# Side-chain changes in a minibinder against MmcQ

The site on MmcQ, a protein from Pseudomonadota, poses a mixed chemical problem. Largely built from loops, it sets tryptophans, tyrosines and methionines among lysines, arginines and histidines. A binder has to cover nonpolar surface while also accommodating the charged and hydrogen-bonding groups beside it.

Target sequence: MDRQTLLDYVARRYLTVPEYPWRKHPDYAVLRHRGSGKWYAVLMDVSAAKLGLAGSANVPLANIKAAPDLVQLLRVQTGFLPAYHMNKTHWLSVRLDGSADAETVKALLDGSFALTQAV

Starting design, a 94-residue minibinder: MDFRDLSEREIRRIVREFDRWLREEKGLELDEFDVDNLEEQLSDPEDDGGVAGSIPADEDGDYLYVLMPYRGEWHVARYSNEEERVVEVLAVLR

A model of the two together, with the target as the first chain:
Amino acid sequence: MDRQTLLDYVARRYLTVPEYPWRKHPDYAVLRHRGSGKWYAVLMDVSAAKLGLAGSANVPLANIKAAPDLVQLLRVQTGFLPAYHMNKTHWLSVRLDGSADAETVKALLDGSFALTQAV
Amino acid sequence: MDFRDLSEREIRRIVREFDRWLREEKGLELDEFDVDNLEEQLSDPEDDGGVAGSIPADEDGDYLYVLMPYRGEWHVARYSNEEERVVEVLAVLR
């Protein structure tokens, strides 16, 4: 899964228009519900060092909300990390460099959208 | 204190106090993204007493400064990425 494929998916699936509200992070995007404004994902570009990874390159990430059992299952799999800058029980970081399985990420996005939807 | 039902006013106060501590004690500050991210996390109704906020404490990414709710108060703590746990409580935010 890469960043553009993710953005295309949420636009088609949820009619999400990404927002870029942070001038110091012009490439950071927030994905939120159109009505409530609740976040269901945030896209970032984070140095490998800040993620505890080898190298000096930036890593494209998405933070996605998930059920705690699913977070625990996936956080040790290729392309997934403990959530950066978010609650590590209810959120998961996904690398958007092609390493994470695209169908798994789409399922995570569907789950996050449902978990953050106002009831 | 039940952290699942924080008001927007209380959330903004907690984030402001954390930013003040970071500036005064560590020479760090929250940027616009850090503030918005923390506020979104603190508004989450599924608060389980977990760690909120994740401000890198060093350039190598070994430690983070975090907010931790404990016994009705917000604590600032050092979180270890290697050990995946809070390793030191540093302050209580009032």

The starting design met the target mainly through its second helix. There, binder F33 lay against target W22, H25, Y28, M44 and H85, while binder D36, N37 and E40 ran along target W39. Acidic residues elsewhere on the binder paired with target K65 and R75.

All structures were predicted, and each effect came from comparing modelled interfaces, not from measurement. A script chose the mutations, and every trial was made from, and compared with, the best design so far.

## Helix 2 and the neighboring strands

Trial 1 combined S43F and L64I, and predicted binding was essentially unchanged. Binder S43, in helix 2, had hydrogen-bonded to target K38, whereas phenylalanine only grazed that lysine. In strand 2, isoleucine was as marginal a neighbor of target K88 as leucine had been. The serine's hydrogen bond therefore appeared dispensable, and neither mutation was kept.

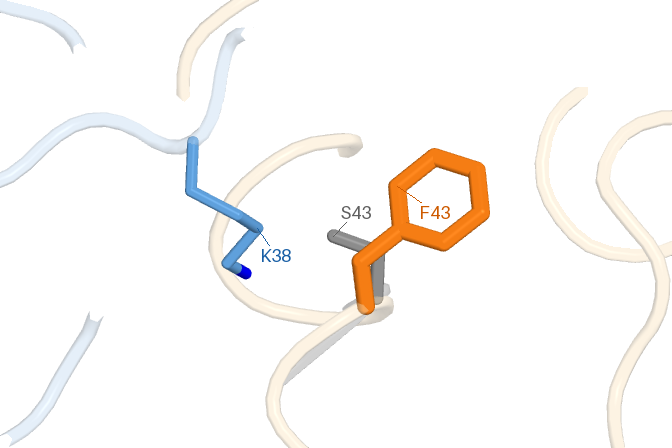
S43F beside target K38, with the old side chain in gray, the new one in orange and the target in blue. Dashes in these pictures mark polar contacts in a single prediction; the discussion ignores those that don't recur across predictions.

In trial 2, N37S was predicted to strengthen binding. The asparagine, in helix 2, had rested against target W39 and M86 and hydrogen-bonded to the backbone of target H85. Serine gave up the M86 contact but still touched W39 and formed a hydrogen bond with H85, and binder D34 also settled against that histidine. A smaller polar side chain may have let the helix sit more snugly here. N37S was carried forward.

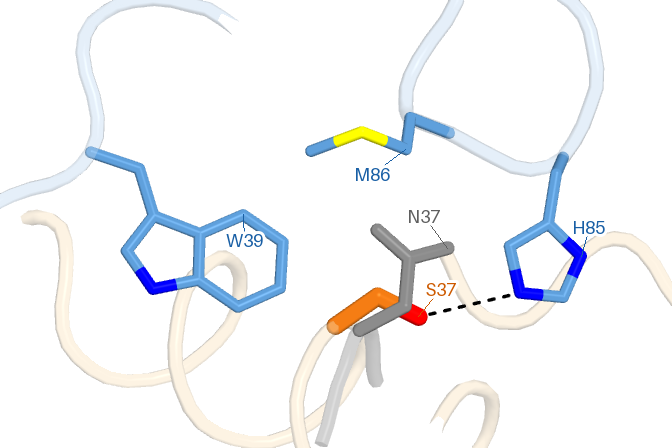
N37S with target W39, H85 and M86.

Trial 3 paired E32D with L64P and had no appreciable predicted effect. In the best design so far, binder E32 of helix 2 only skirted target P21, W22 and R23. The shorter aspartate lay against target W22 and K24 and hydrogen-bonded to the backbone of R23 and K24, while binder D31 also reached K24. Proline in strand 2 had no lasting contact with the target. The added contacts brought no net benefit in this pairing, and both mutations were dropped.

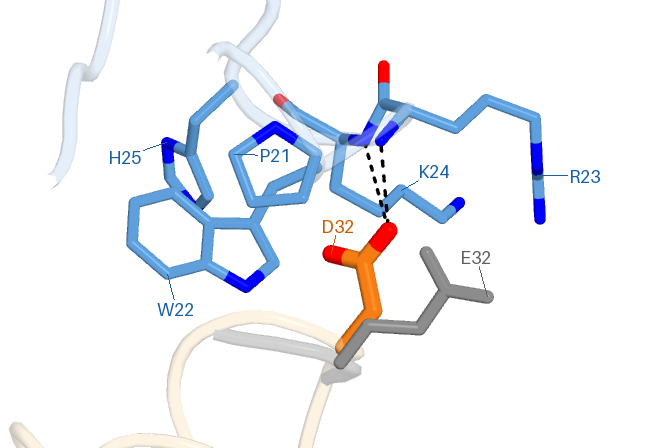
E32D next to the target loop from P21 to H25.

I55T, in trial 4, left predicted binding where it was. Isoleucine and threonine at this strand 1 position both made only glancing contact with target H85, so the new hydroxyl apparently had little to act on. Isoleucine was retained.

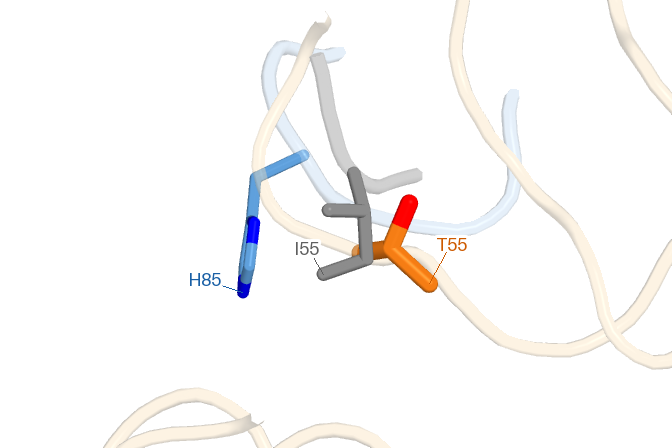
I55T near target H85.

Trial 5 tested S43D, which was computed to be neutral. Binder S43 was by then only loosely in touch with target K38. Aspartate formed a salt bridge with the lysine and added a hydrogen bond through its own backbone, but binder D34 no longer lay against target H85. That loss, or the cost of stripping water from the charges, may have offset the new pairing. As in trial 1, position 43 seemed to matter little, and serine stayed.

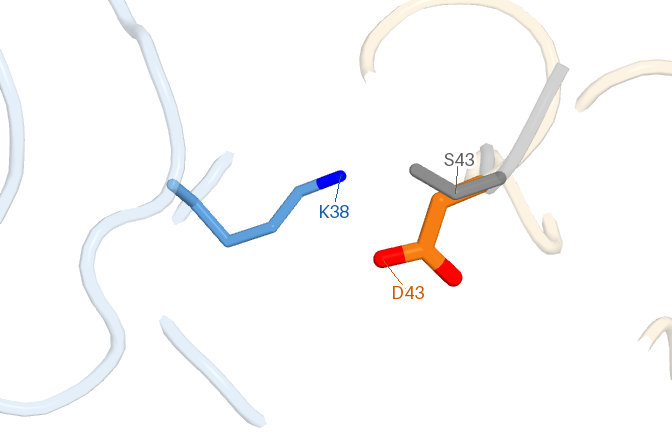
S43D and target K38.

## Helix 2 along target W22 and W39

Trial 6 introduced D36M and V51G, and predicted binding was weaker. Binder D36 had lain against target W22 and W39 and hydrogen-bonded to W22, whose indole NH is a natural partner for a carboxylate. Methionine touched both rings and target P21, but the hydrogen bond disappeared, as did the contact between binder F33 and target H25. Loop position 51 kept its backbone hydrogen bond to target N87 as glycine. The contacts pointed toward position 36, although the pair could not establish that. Neither mutation was kept.

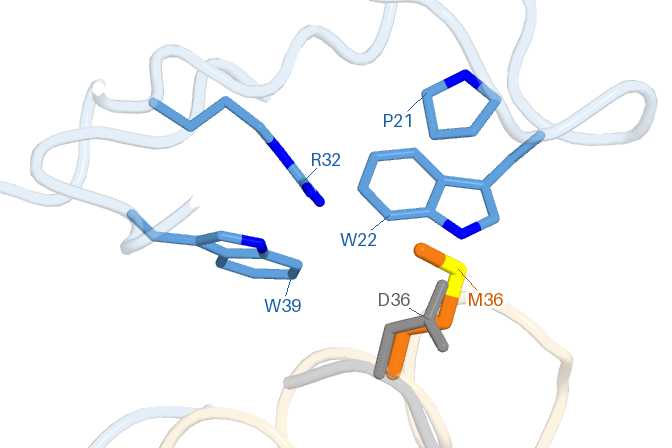
D36M among target P21, W22, R32 and W39.

For E40W with D60W, in trial 7, the predicted effect was negative. Binder E40 had formed a salt bridge with target K38, hydrogen-bonded to the backbone of target W39 and rested against that residue. Tryptophan spread over target W39, Y40, A41, V42, M86 and W91 but made neither polar interaction, and binder S37 lost touch with W39. The tryptophan at loop position 60 merely brushed target A49 and K50. Binder Q41 gained a hydrogen bond to the backbone of target H85 and binder V51 a contact with target N87, but these evidently did not compensate. The pair was discarded.

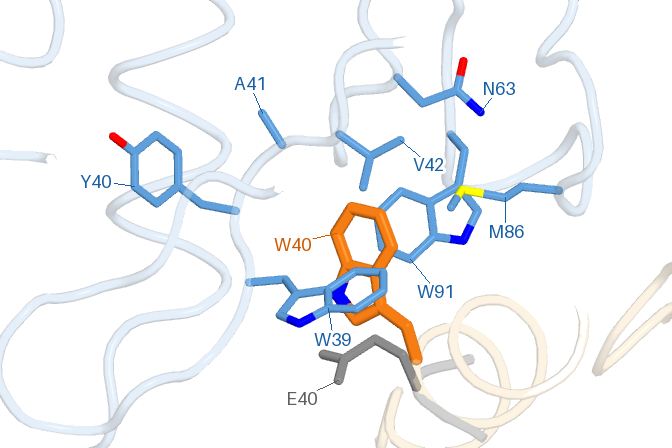
E40W in the trial that also included D60W, with target W39, V42, M86 and W91 among the residues drawn.

In trial 8, D36Y and D44N together produced a large predicted loss. Tyrosine at position 36 contacted target P21, W22 and W39 and hydrogen-bonded to target R32, but it lacked the aspartate's bond to W22. Binder F33 came away from target H25 and V42, although the backbone of binder E32 gained a hydrogen bond to W22. In the loop after helix 2, D44N exchanged a salt bridge with target K65 for a hydrogen bond to target K38. Either mutation could have contributed, and neither was carried forward.

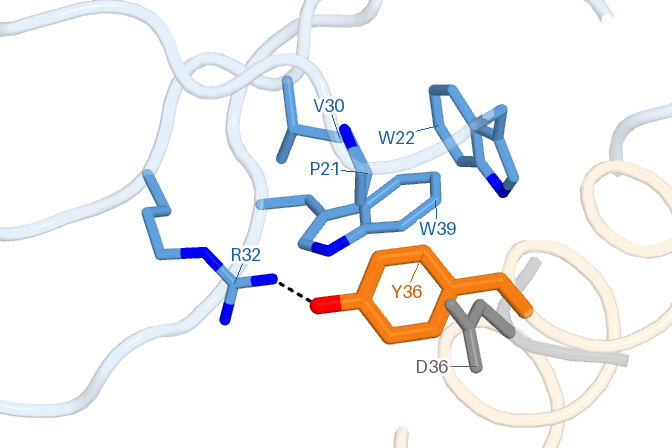
D36Y with target P21, W22, V30, R32 and W39.

Trial 9 made E40W alone, and it was predicted to weaken binding. The tryptophan covered the same stretch from target W39 to V42, along with M86 and W91, again at the expense of the K38 salt bridge and the W39 backbone hydrogen bond. Binder D44 gained contact with target K65, but binder S37 drew back from W39 and binder D34 from target H85. E40W was thus enough to cause a loss without D60W, suggesting that broader nonpolar contact could not replace the glutamate's polar bonds. E40 was retained.

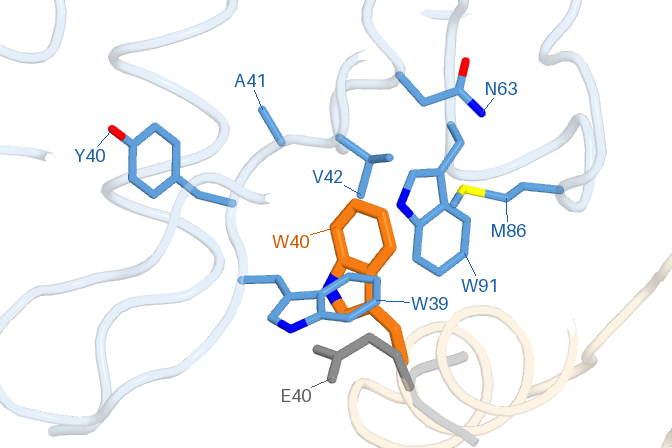
E40W as a single mutation, with target W39, Y40, A41, V42, M86 and W91.

With D36L alone, in trial 10, predicted binding was much weaker. Leucine touched target W22 without hydrogen-bonding to it and no longer reached target W39. New contacts from binder E32 to target W22 and R23, and a salt bridge from binder E46 to target K65, did not make up the difference. Methionine, tyrosine and leucine had each removed the W22 hydrogen bond and separated binder F33 from target H25. The likely inference was that a compact hydrogen-bond acceptor at position 36 also helped seat the nearby phenylalanine. D36 stayed.

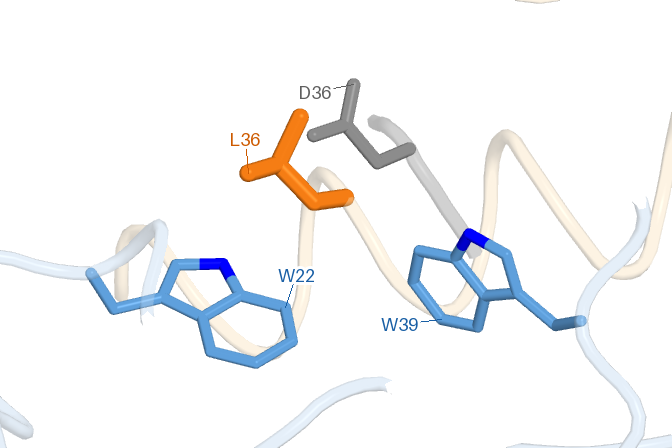
D36L with target W22 and W39.

## Strand 2 and the outlying loops

Trial 11 combined F3V and L64D for a predicted gain. Binder position 3, in a loop, had no persistent target contact with either side chain. In strand 2, aspartate turned the leucine's marginal contact with target K88 into a salt bridge. Binder S37 also hydrogen-bonded to the backbone of target H85, and binder S54 came against target M86. Charge pairing was a plausible explanation, consistent with the neutral trials containing isoleucine or proline at position 64, but L64D was not tested apart from F3V. Both were carried forward.

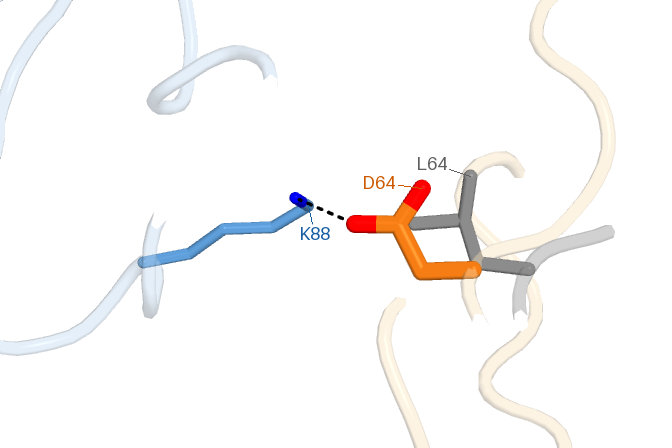
L64D and target K88.

E82V, in trial 12, made no clear difference to predicted binding. Neither glutamate nor valine at this binder loop position engaged the target consistently, so removing the charge disturbed no established pairing. The mutation was not kept.

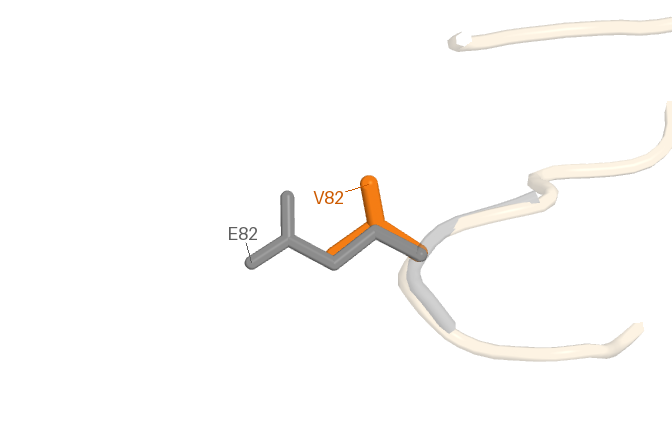
E82V, with no target residue close enough to be drawn.

In trial 13, L28G was computed to be favorable. This residue lay in the binder loop preceding helix 2 and had no regular contact with the target before or after, so the contacts did not explain the result. Glycine permits backbone angles that leucine disfavors and might have eased the placement of the helix, but that remained conjecture. L28G joined the best design so far.

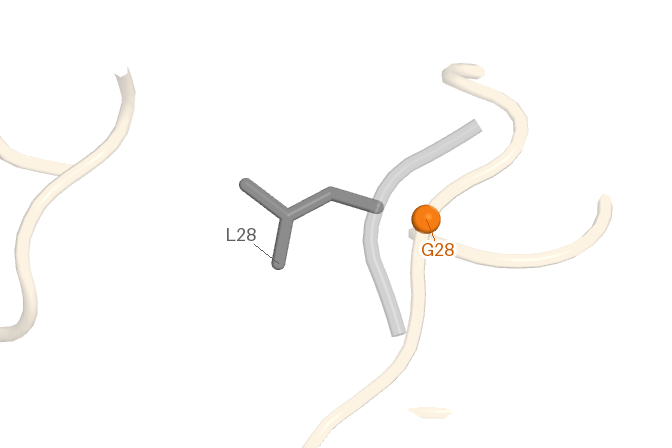
L28G, with no target residue near enough to show.

## Helix 2 and the aromatic patch

Trial 14 brought together F33W and E84M, and predicted binding stayed about level. Tryptophan preserved the contacts of binder F33 with target W22, H25, Y28, V42, M44 and H85, extended to W39 and hydrogen-bonded to H85. In strand 4, methionine gave up the salt bridge between binder E84 and target R75 and lay against target P82 and K88 instead. A gain and a loss may have cancelled, or both mutations may have been neutral. Neither was adopted.

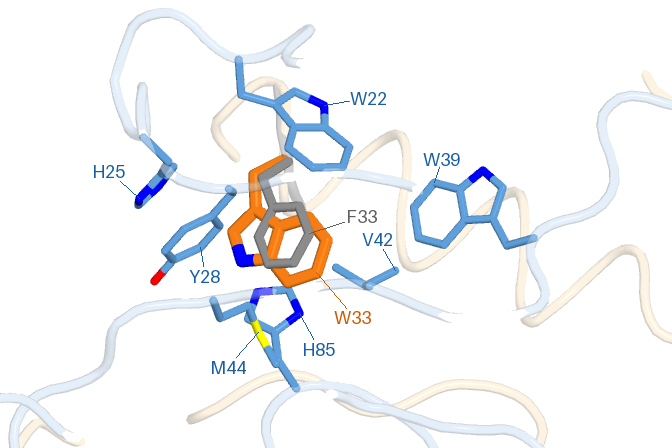
F33W surrounded by target W22, H25, Y28, W39, V42, M44 and H85.

E40L, in trial 15, was computed to be unfavorable. Leucine contacted target W39 and W91 but could reproduce neither the glutamate's salt bridge with target K38 nor its hydrogen bond to the W39 backbone. As with tryptophan, binder S37 lost its contact with W39. Nonpolar side chains of quite different sizes had now given the same outcome, which pointed to the missing carboxylate more than to bulk alone. E40 again stayed.

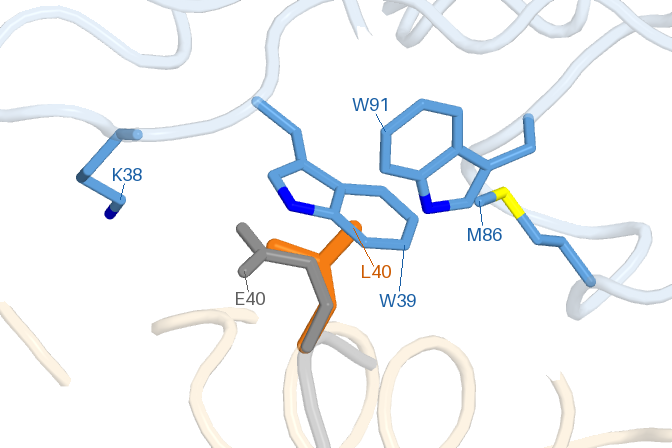
E40L with target K38, W39, M86 and W91.

Trial 16 paired E32H with S37E, and the predicted effect was negative. Histidine at position 32 remained peripheral, just grazing target W22. Glutamate at position 37 touched target W39 and M86 and hydrogen-bonded to H85 and the M86 backbone. However, binder D34 lost its hydrogen bond and close contact with H85, and binder I55 also left that histidine. New bonds from binder E46 to target K65 and from the binder V51 backbone to target N87 did not offset this. The longer side chain may have crowded its neighbors away from H85, in keeping with the gain from shortening it in trial 2, though a role for E32H could not be excluded. Both mutations were dropped.

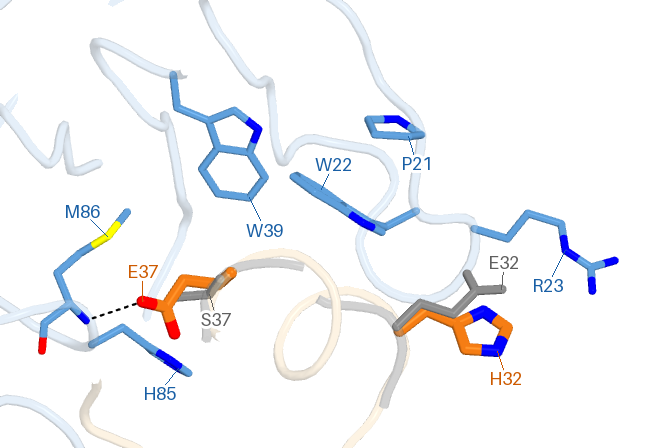
S37E and E32H with target P21, W22, R23, W39, H85 and M86.

## The complete interface

The best design overall emerged from trial 13 and carried F3V, L28G, N37S and L64D. Its predicted binding was much stronger than that of the starting design, and its interface was modelled with confidence.

Final design: MDVRDLSEREIRRIVREFDRWLREEKGGELDEFDVDSLEEQLSDPEDDGGVAGSIPADEDGDYDYVLMPYRGEWHVARYSNEEERVVEVLAVLR

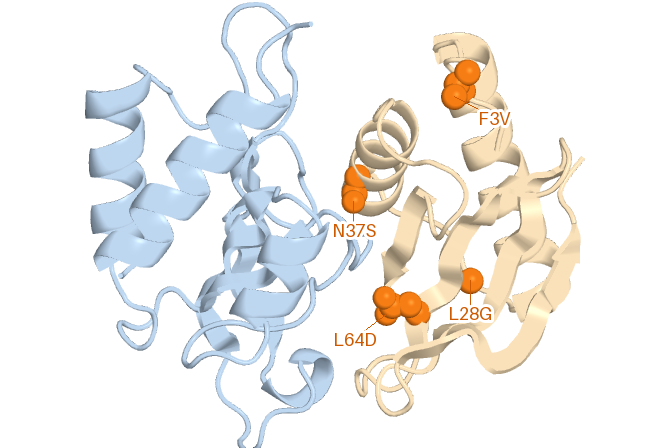
The whole final complex, with the target in pale blue, the binder in pale orange and side chains that differ from the start as orange spheres.

## What this target wants from a binder

The predictions favored a helix that combined an aromatic anchor with well-placed polar side chains. Binder F33 filled the patch formed by target W22, H25, Y28, V42, M44 and H85, and tryptophan appeared tolerable there in a paired trial. The clearest preferences were for aspartate at binder position 36, bonded to target W22, and glutamate at position 40, bonded to target K38 and the W39 backbone. At position 37 they favored a small polar residue, serine, which left room for binder D34 at target H85.

Around this core, the favored design matched target charges with acids: binder D44 with target K65, E59 with K50, D64 with K88 and E84 with R75. None of these pairs was tested in isolation, and an extra salt bridge from binder position 43 brought no predicted gain. Binder positions 43, 55 and 82 tolerated the substitutions tried, while glycine at position 28 was favored for reasons the contacts did not reveal.

The predictions argued against nonpolar or aromatic replacements at binder positions 36 and 40 and, less firmly, against a long side chain at position 37. Although the target's tryptophans looked like partners for hydrophobic residues, the models preferred carboxylates that could both lie against them and satisfy the polar groups nearby.